The target is the signal recognition particle 19 kDa protein from a Thermoproteota archaeon, part of the machinery that directs new proteins to the membrane. The binder is a nanobody, numbered sequentially along its chain rather than by an antibody scheme.

Target sequence: MKVRDFIIIWPVYLEASLSRKEGRRVPLKIAIEKVKIEEIALAASQLNYKVEIIPDKAYPRCWWIKGCVKLYPKKEKKNDLLKKIAIRIKENRSKSILRHSFR

Starting nanobody: QVQLQESGGGLVQPGGSLRLSCAASGSSFVLYEMGWYRQAPGKQREQVATIELGGRGTYADSVKGRFTISRDNAKNTVYLQMNSLKPEDTAVYYCNAGQWINGGREGESWGQGTQVTVSS

Here is the predicted structure of the unmutated complex.
């Protein structure tokens, strides 16, 4: 099994409070405010990826944001996947609007 | 780490059904890969089924089509529905939880086990 058949997803890619220069890679209208690594992991797993959490890595230029996930494997474009993850996170938050998941 | 408590074991006739439950205590249940393992007398513990964060299950060949693993993140509970039970399924069934972190399984926890006995 080749280790390089994975996609790395950083919270910065989805974070609504960051500009594209700062690392956001989805349109602001689907970006997630205060996105958590746990939400990314769940959404990716729901999209049929195997998920590995890497809690200690810091994203360049946004060192205060820790962690990323490795997703195994899919043949879709990273940017298309990011949009699906963002949409899934919004759906998951909507279902838990009266609940304390990920608080 | 999470603490795990199994329930639902018992004595059942061949062809019967049982539903095992595993209640987990602790935060972040949604991040755990959960599973059921079993150990018969004189045998090594073996994987029966595992379930990923998003609900996809993986099964040992010996139970495919008969057992179904599921999870309820709102109740912090994982289930094993066991149908068409055979004497060979007799074992102590253990719940297991772990996270995939940095290429390894970490935070692993085991329950105390619940006995399933399939006999005439």
């Amino acid at each position: 099994m080749k280790v390089r058949d994975f996609i790395i997803i950083w919270p910065v890619y989805l974070e609504a409070s960051l500009s594209r220069k700062e690392g956001r890679r989805v349109p602001l209208k689907i970006a997630i405010e205060k996105v958590k690594i746990e939400e990314i992991a769940l959404a990716a797993s729901q999209l049929n990826y195997k998920v590995e959490i890497i809690p200690d890595k810091a994203y360049p230029r946004c060192w205060w944001i820790k962690g990323c996930v490795k997703l195994y494997p899919k043949k879709e474009k990273k940017n298309d996947l990011l949009k699906k993850i963002a949409i899934r996170i919004k759906e998951n938050r909507s279902k838990s609007i009266l609940r304390h998941s990920f608080r | 780490q999470v603490q795990l408590q199994e329930s639902g074991g018992g004595l059942v006739q061949p062809g019967g059904s049982l539903r095992l439950s595993c209640a987990a205590s602790g935060s972040s249940f949604v991040l755990y890969e959960m599973g059921w393992y079993r150990q018969a007398p004189g045998k090594q513990r073996e994987q029966v089924a595992t379930i990923e964060l998003g609900g996809r299950g993986t099964y040992a060949d010996s139970v495919k089509g008969r057992f179904t693993i599921s999870r309820d993140n709102a109740k912090n509970t994982v289930y094993l529905q066991m149908n068409s039970l055979k004497p060979e399924d007799t074992a102590v069934y253990y719940c297991n939880a772990g996270q995939w972190i940095n290429g390894g399984r970490e935070g692993e926890s085991w329950g105390q086990g619940t006995q399933v006995t399939v006999s005439s």

The site on the target includes a helical face (Glu38, Ala41, Leu42, Ser45, Gln46), a strand running from Lys50 to Ile54, and the loop residues Asn48 and Pro55. Every structure here is computed, and every verdict on binding is a prediction drawn from the modelled interface, with nothing measured. Each round is compared with the parent sequence, the best design up to that point.

Tell me whether L53D, in CDR2, gains or loses affinity for the target. It is predicted to lose affinity. The binder's Leu53 rests against the target's Ala41, and with aspartate the complex cannot be modelled reliably. A small nonpolar surface offers a carboxylate nothing in return for shedding its water, which may explain the loss.

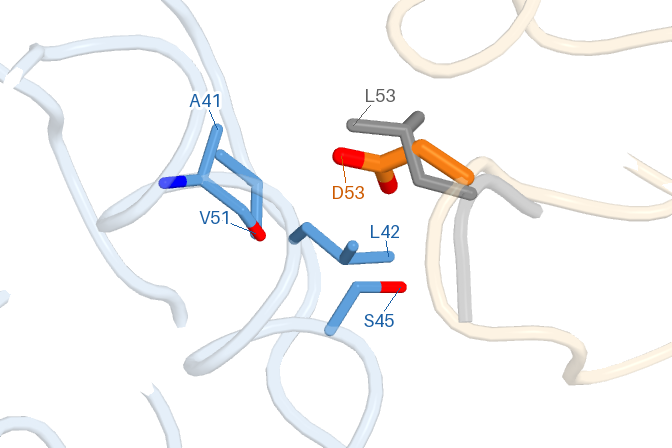
L53D laid onto the parent's pose near the target's Ala41, Leu42 and Ser45, with the old side chain gray, the new one orange and target residues blue. In every panel, a dashed line is a polar contact in that particular model; some don't hold up in repeat predictions, and the text doesn't count them.

Is there any binding penalty from E52V, next door? Yes, a penalty is predicted. The binder's Glu52 forms a salt bridge with the target's Lys50. Valine cannot pair with a charge, a likely reason the variant finds no dependable placement.

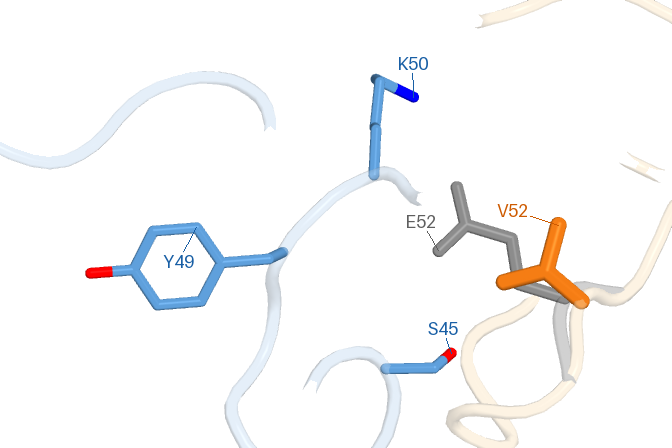
E52V laid onto the parent's pose, with the target's Tyr49 and Lys50.

What does W100K, in CDR3, do to binding? It weakens predicted binding. The binder's Trp100 makes a backbone-to-backbone hydrogen bond with the target's Ile53, and with lysine the docking becomes uncertain. Lysine has the same backbone atoms, so that bond alone does not explain the result.

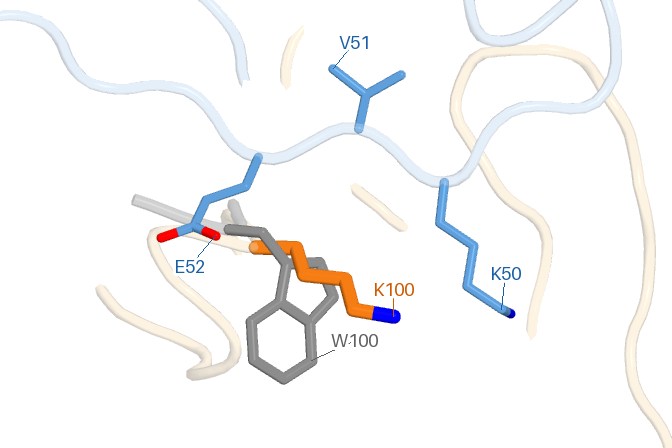
W100K laid onto the parent's pose, with the target's Lys50, Val51 and Glu52.

Suppose I claim that V30A/R56P/G103T and the parent sequence bind about equally. True or false? False; the variant is expected to bind worse. In the parent, Val30 touches the target's Leu42, Arg56 lies against Asn48 and hydrogen-bonds to its backbone, and the Gly103 backbone bonds to the target's Glu52. The variant has no trustworthy arrangement, and we cannot divide the blame among its substitutions.

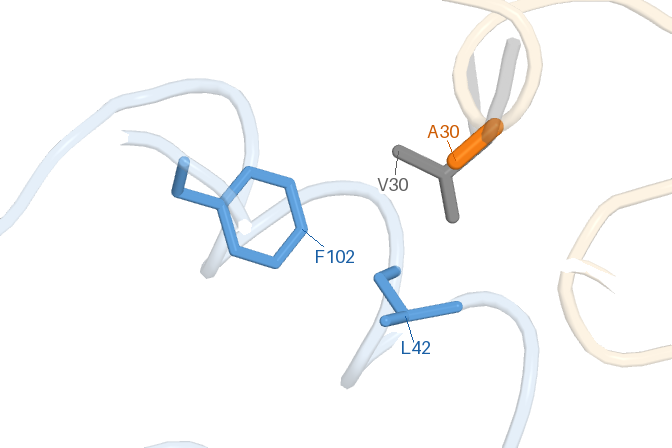
V30A laid onto the parent's pose, with the target's Leu42 and Phe102.

How does L31M/G54T/W100M alter the way the binder recognises the target? Predicted recognition worsens. The parent's Leu31 leans on the target's Glu38, while the backbones of Gly54 and Trp100 hydrogen-bond to the target's Ser45 and Ile53, respectively. With all three CDRs changed, the fit is unresolved and no single culprit emerges.

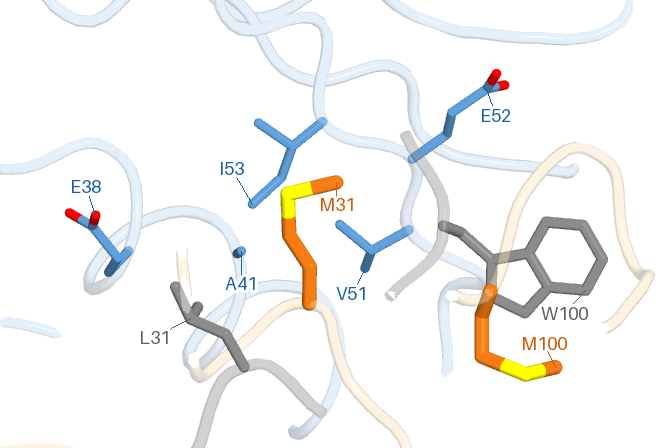
L31M and W100M, with the target's Glu38, Ala41, Val51, Glu52 and Ile53.

Does G107R, further along CDR3, gain or lose affinity? It gains predicted affinity and is carried forward. Neither glycine nor arginine keeps a steady hold on the target here, although the binder's Arg56 picks up a hydrogen bond to the target's Asn48. The effect may be indirect, perhaps through the loop's shape.

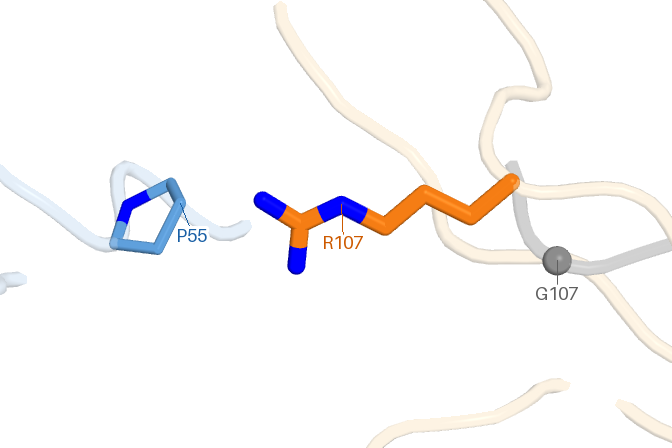
G107R, with the target's Pro55.

Any binding penalty from G103T alone? Yes, the prediction shows a penalty. Threonine keeps the backbone hydrogen bond to the target's Glu52 and even adds contact with that residue, so the contacts do not explain the loss. Perhaps CDR3 needs a backbone shape that glycine adopts more easily than a branched residue.

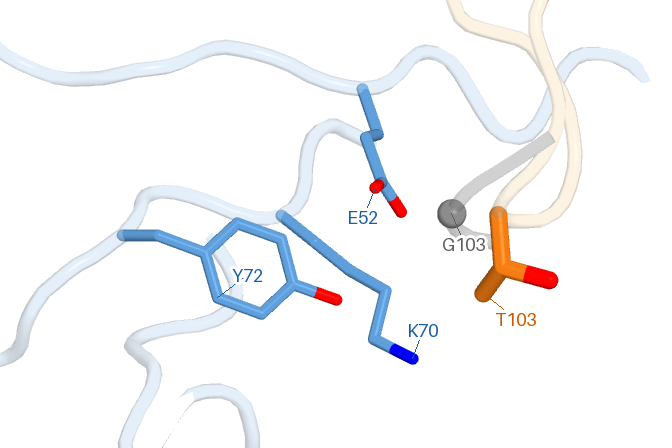
G103T, with the target's Glu52, Lys70 and Tyr72.

What does W100N do to binding? It greatly strengthens predicted binding and joins the parent sequence. Asparagine retains the backbone pairing with the target's Ile53, adds a hydrogen bond to the backbone of Val51, and sits against the target's Glu52. A short amide seems well suited to the exposed polar groups of a strand edge, in a way that the longer lysine and methionine may not be.

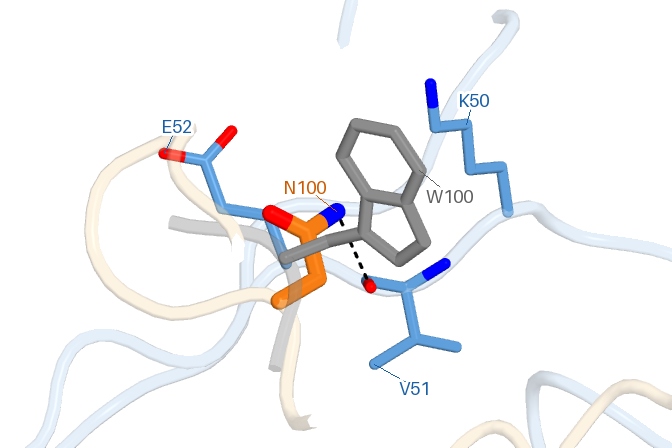
W100N, with the target's Lys50, Val51 and Glu52.

True or false: the S28R variant, changed in CDR1, binds about as well as the parent sequence? True, about equally in the prediction, so serine stays. The binder's Ser28 only grazes the target's Glu38, whereas arginine forms a salt bridge with it. The cost of desolvating the charges and fixing a flexible side chain may cancel the benefit.

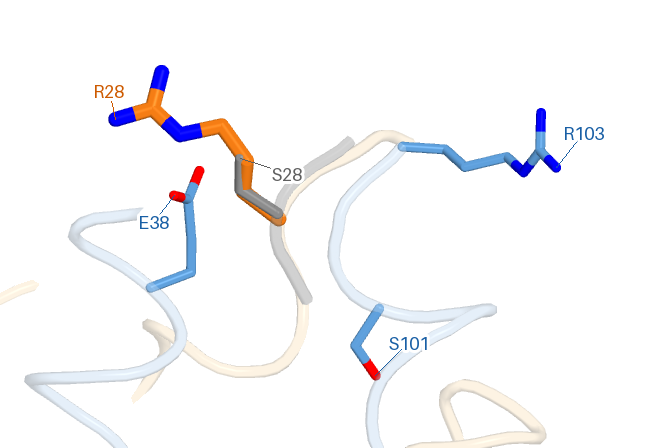
S28R, with the target's Glu38, Ser101 and Arg103.

How does L31Y alter recognition? It worsens in the model. Tyrosine keeps leucine's contact with the target's Glu38 and reaches Leu42, which the binder's Leu53 now touches too. However, the binder's Val30 loses the contact it has by now made with Glu38. The ring may disturb how CDR1 sits on the helix.

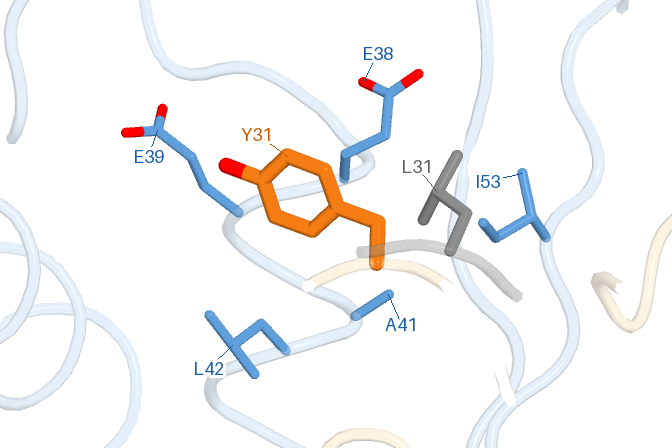
L31Y, with the target's Glu38, Ala41, Leu42 and Ile53.

Tell me whether V30R gains or loses affinity. It is predicted to lose a great deal. The binder's Val30 nestles against the target's Glu38 and Leu42, while arginine makes no lasting contact, despite the nearby negative charge. This spot appears to call for compact nonpolar packing.

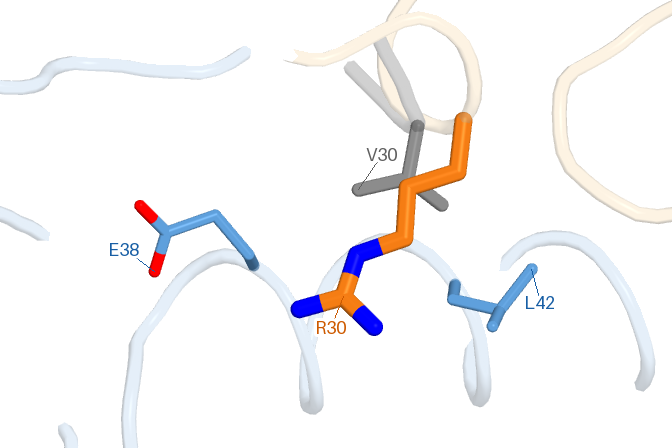
V30R, with the target's Glu38 and Leu42.

Any penalty from V30Q? Yes, a large predicted penalty. Glutamine still touches the target's Leu42, and the binder's Leu53 gains contact there, but position 30 no longer meets Glu38. A longer polar side chain seems a poor replacement for valine even without a charge.

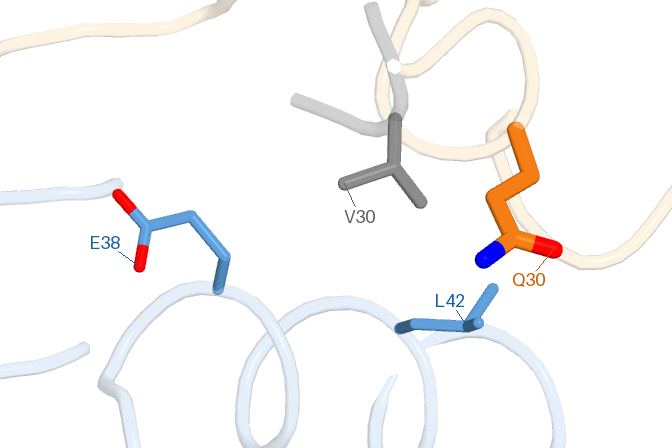
V30Q, with the target's Glu38 and Leu42.

What does L31T do to binding? It weakens binding in the model. Threonine stays against the target's Glu38 and also touches Ile53, yet the binder's Val30 again parts from Glu38. Smaller and larger replacements share this loss, suggesting that leucine helps seat its neighbour.

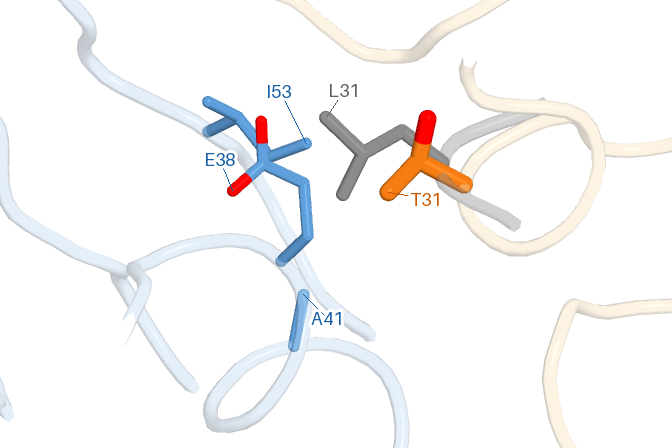
L31T, with the target's Glu38, Ala41 and Ile53.

I claim that G54Y, in CDR2, binds about as well as the parent sequence. True or false? False; it is predicted to bind far worse. The binder's Gly54 hydrogen-bonds through its backbone to the target's Ser45, and with tyrosine no convincing complex emerges. Such a close approach to the helix probably leaves little room for a side chain.

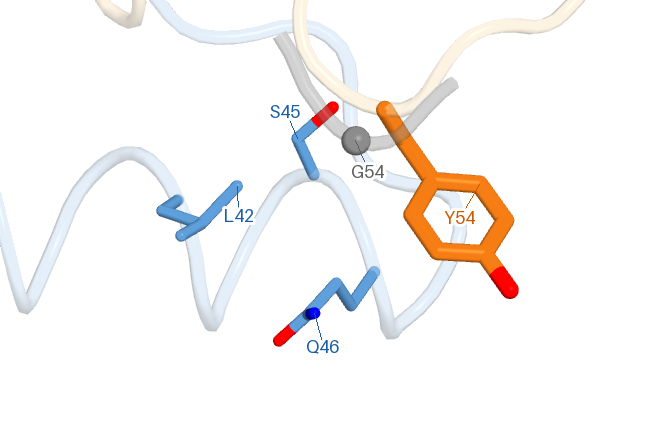
G54Y, with the target's Leu42, Ser45 and Gln46.

How does E33D/G54R/N102T alter recognition? Predicted recognition worsens sharply. In the parent, Glu33 just brushes the target's Val51, Gly54 bonds to Ser45, and Asn102 pairs backbones with the target's Ile53. The variant's position is uncertain. Crowding at the binder's position 54 would fit the previous round, but this combination cannot isolate it.

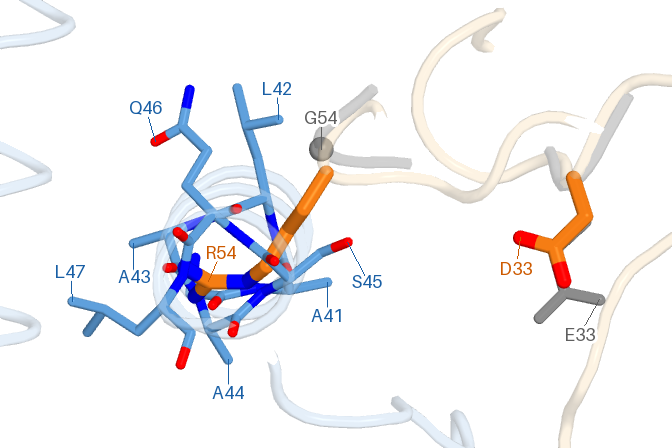
G54R and E33D laid onto the parent's pose, with the target's Ala41, Leu42, Ser45 and Gln46.

Does G103I gain or lose affinity? It suffers a large predicted loss. The binder's Gly103 offers a backbone hydrogen bond to the target's Glu52, and with isoleucine the model cannot settle on a binding mode. Isoleucine branches near the backbone as threonine does but is bulkier, so it may strain the loop further.

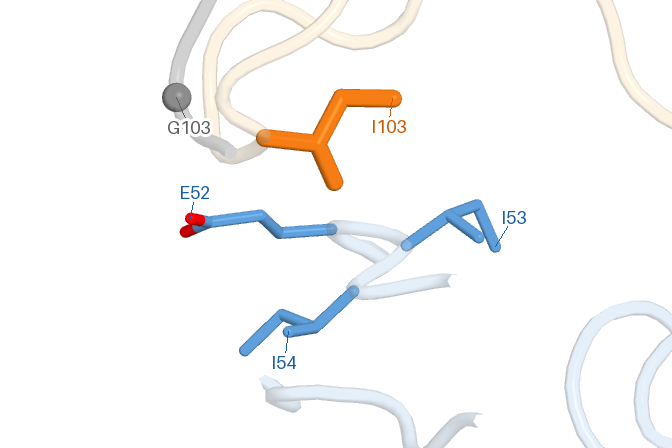
G103I laid onto the parent's pose, with the target's Glu52, Ile53 and Ile54.

Any binding penalty from Q99M/N102R/G104R, all in CDR3? None; the prediction is a bonus, and all three substitutions are kept. Met99 lies against the target's Ile53, where glutamine had no stable contact. Arg102 preserves asparagine's backbone pairing with Ile53 and adds contact with the target's Ile54. Arg104, like the glycine before it, makes no persistent contact. Covering the strand's hydrophobic side chains plausibly helps, but no one substitution can take the credit.

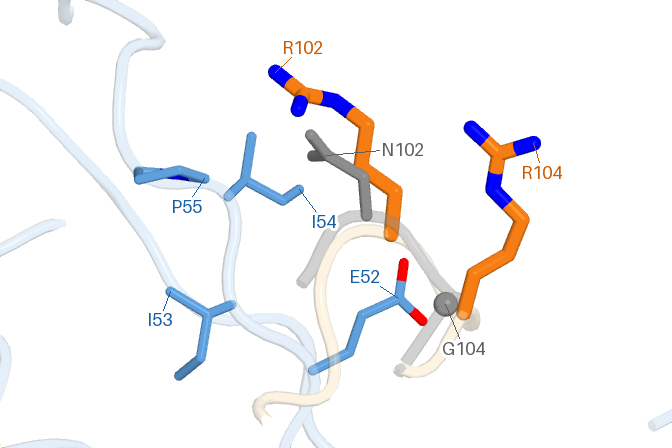
N102R and G104R, with the target's Glu52, Ile53, Ile54 and Pro55.

What does L31H do to binding? It greatly weakens predicted binding. The binder's Leu31 now spans the target's Glu38 and Ile53, whereas histidine touches only Glu38. The binder's Ser28 loses a hydrogen bond to Glu38, Val30 slips off that residue, and Met99 leaves Ile53. New contacts from the binder's Leu53 to the target's Leu42 and Ser45 do not appear to compensate. Once again, leucine seems to support the packing around it.

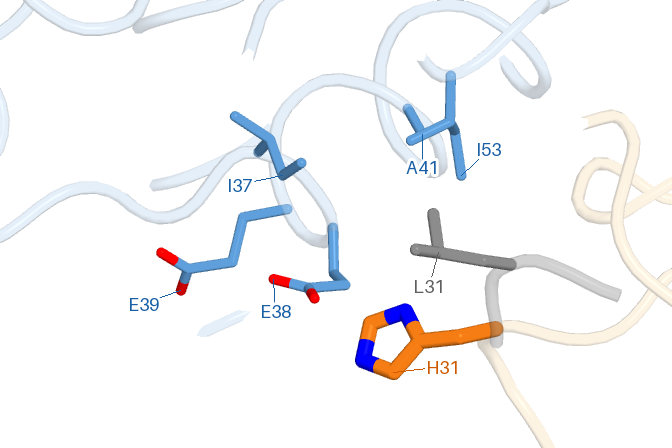
L31H, with the target's Glu38, Ala41 and Ile53.

The best design overall therefore carries Q99M/W100N/N102R/G104R/G107R. It is predicted to bind far better than the starting nanobody, and its interface is modelled with confidence.

Final nanobody: QVQLQESGGGLVQPGGSLRLSCAASGSSFVLYEMGWYRQAPGKQREQVATIELGGRGTYADSVKGRFTISRDNAKNTVYLQMNSLKPEDTAVYYCNAGMNIRGRRERESWGQGTQVTVSS

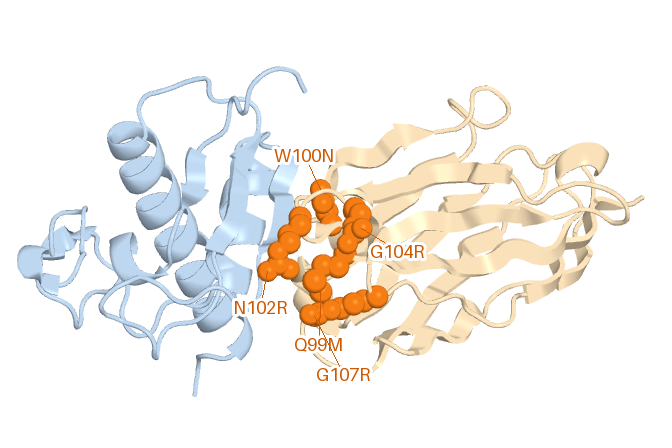
The whole final complex, with the target pale blue, the binder pale orange and the side chains that differ from the start as orange spheres.

So what does this target want from a binder? Along its strand, the predictions favor backbone pairing with Ile53 from the binder's positions 100 and 102, with a short amide at 100 that also reaches the backbone of Val51. They favor glycine at the binder's 103, bonded to the target's Glu52. The binder's Met99, Ile101 and Arg102 cover the target's Ile53, Pro55 and Ile54, respectively, though none was tested alone. Arginine at the binder's 107 is favored without any steady contact.

On the helix, the predictions favor aliphatic side chains from the binder: Val30 against Glu38 and Leu42, Leu31 between Glu38 and the strand's Ile53, and Leu53 against Ala41. The binder's Gly54, Ser28 and Arg56 supply hydrogen bonds to the target's Ser45, Glu38 and Asn48, respectively. The binder's Glu52 is also worth keeping, although its early salt bridge is not among the final contacts.

In the binder, the predictions argue against long polar residues at 30, rings or threonine at 31, aspartate at 53, lysine at 100, and bulk in place of the glycines at 54 and 103. An added contact, even a salt bridge, does not guarantee better predicted binding, so check what happens to the neighbouring residues too.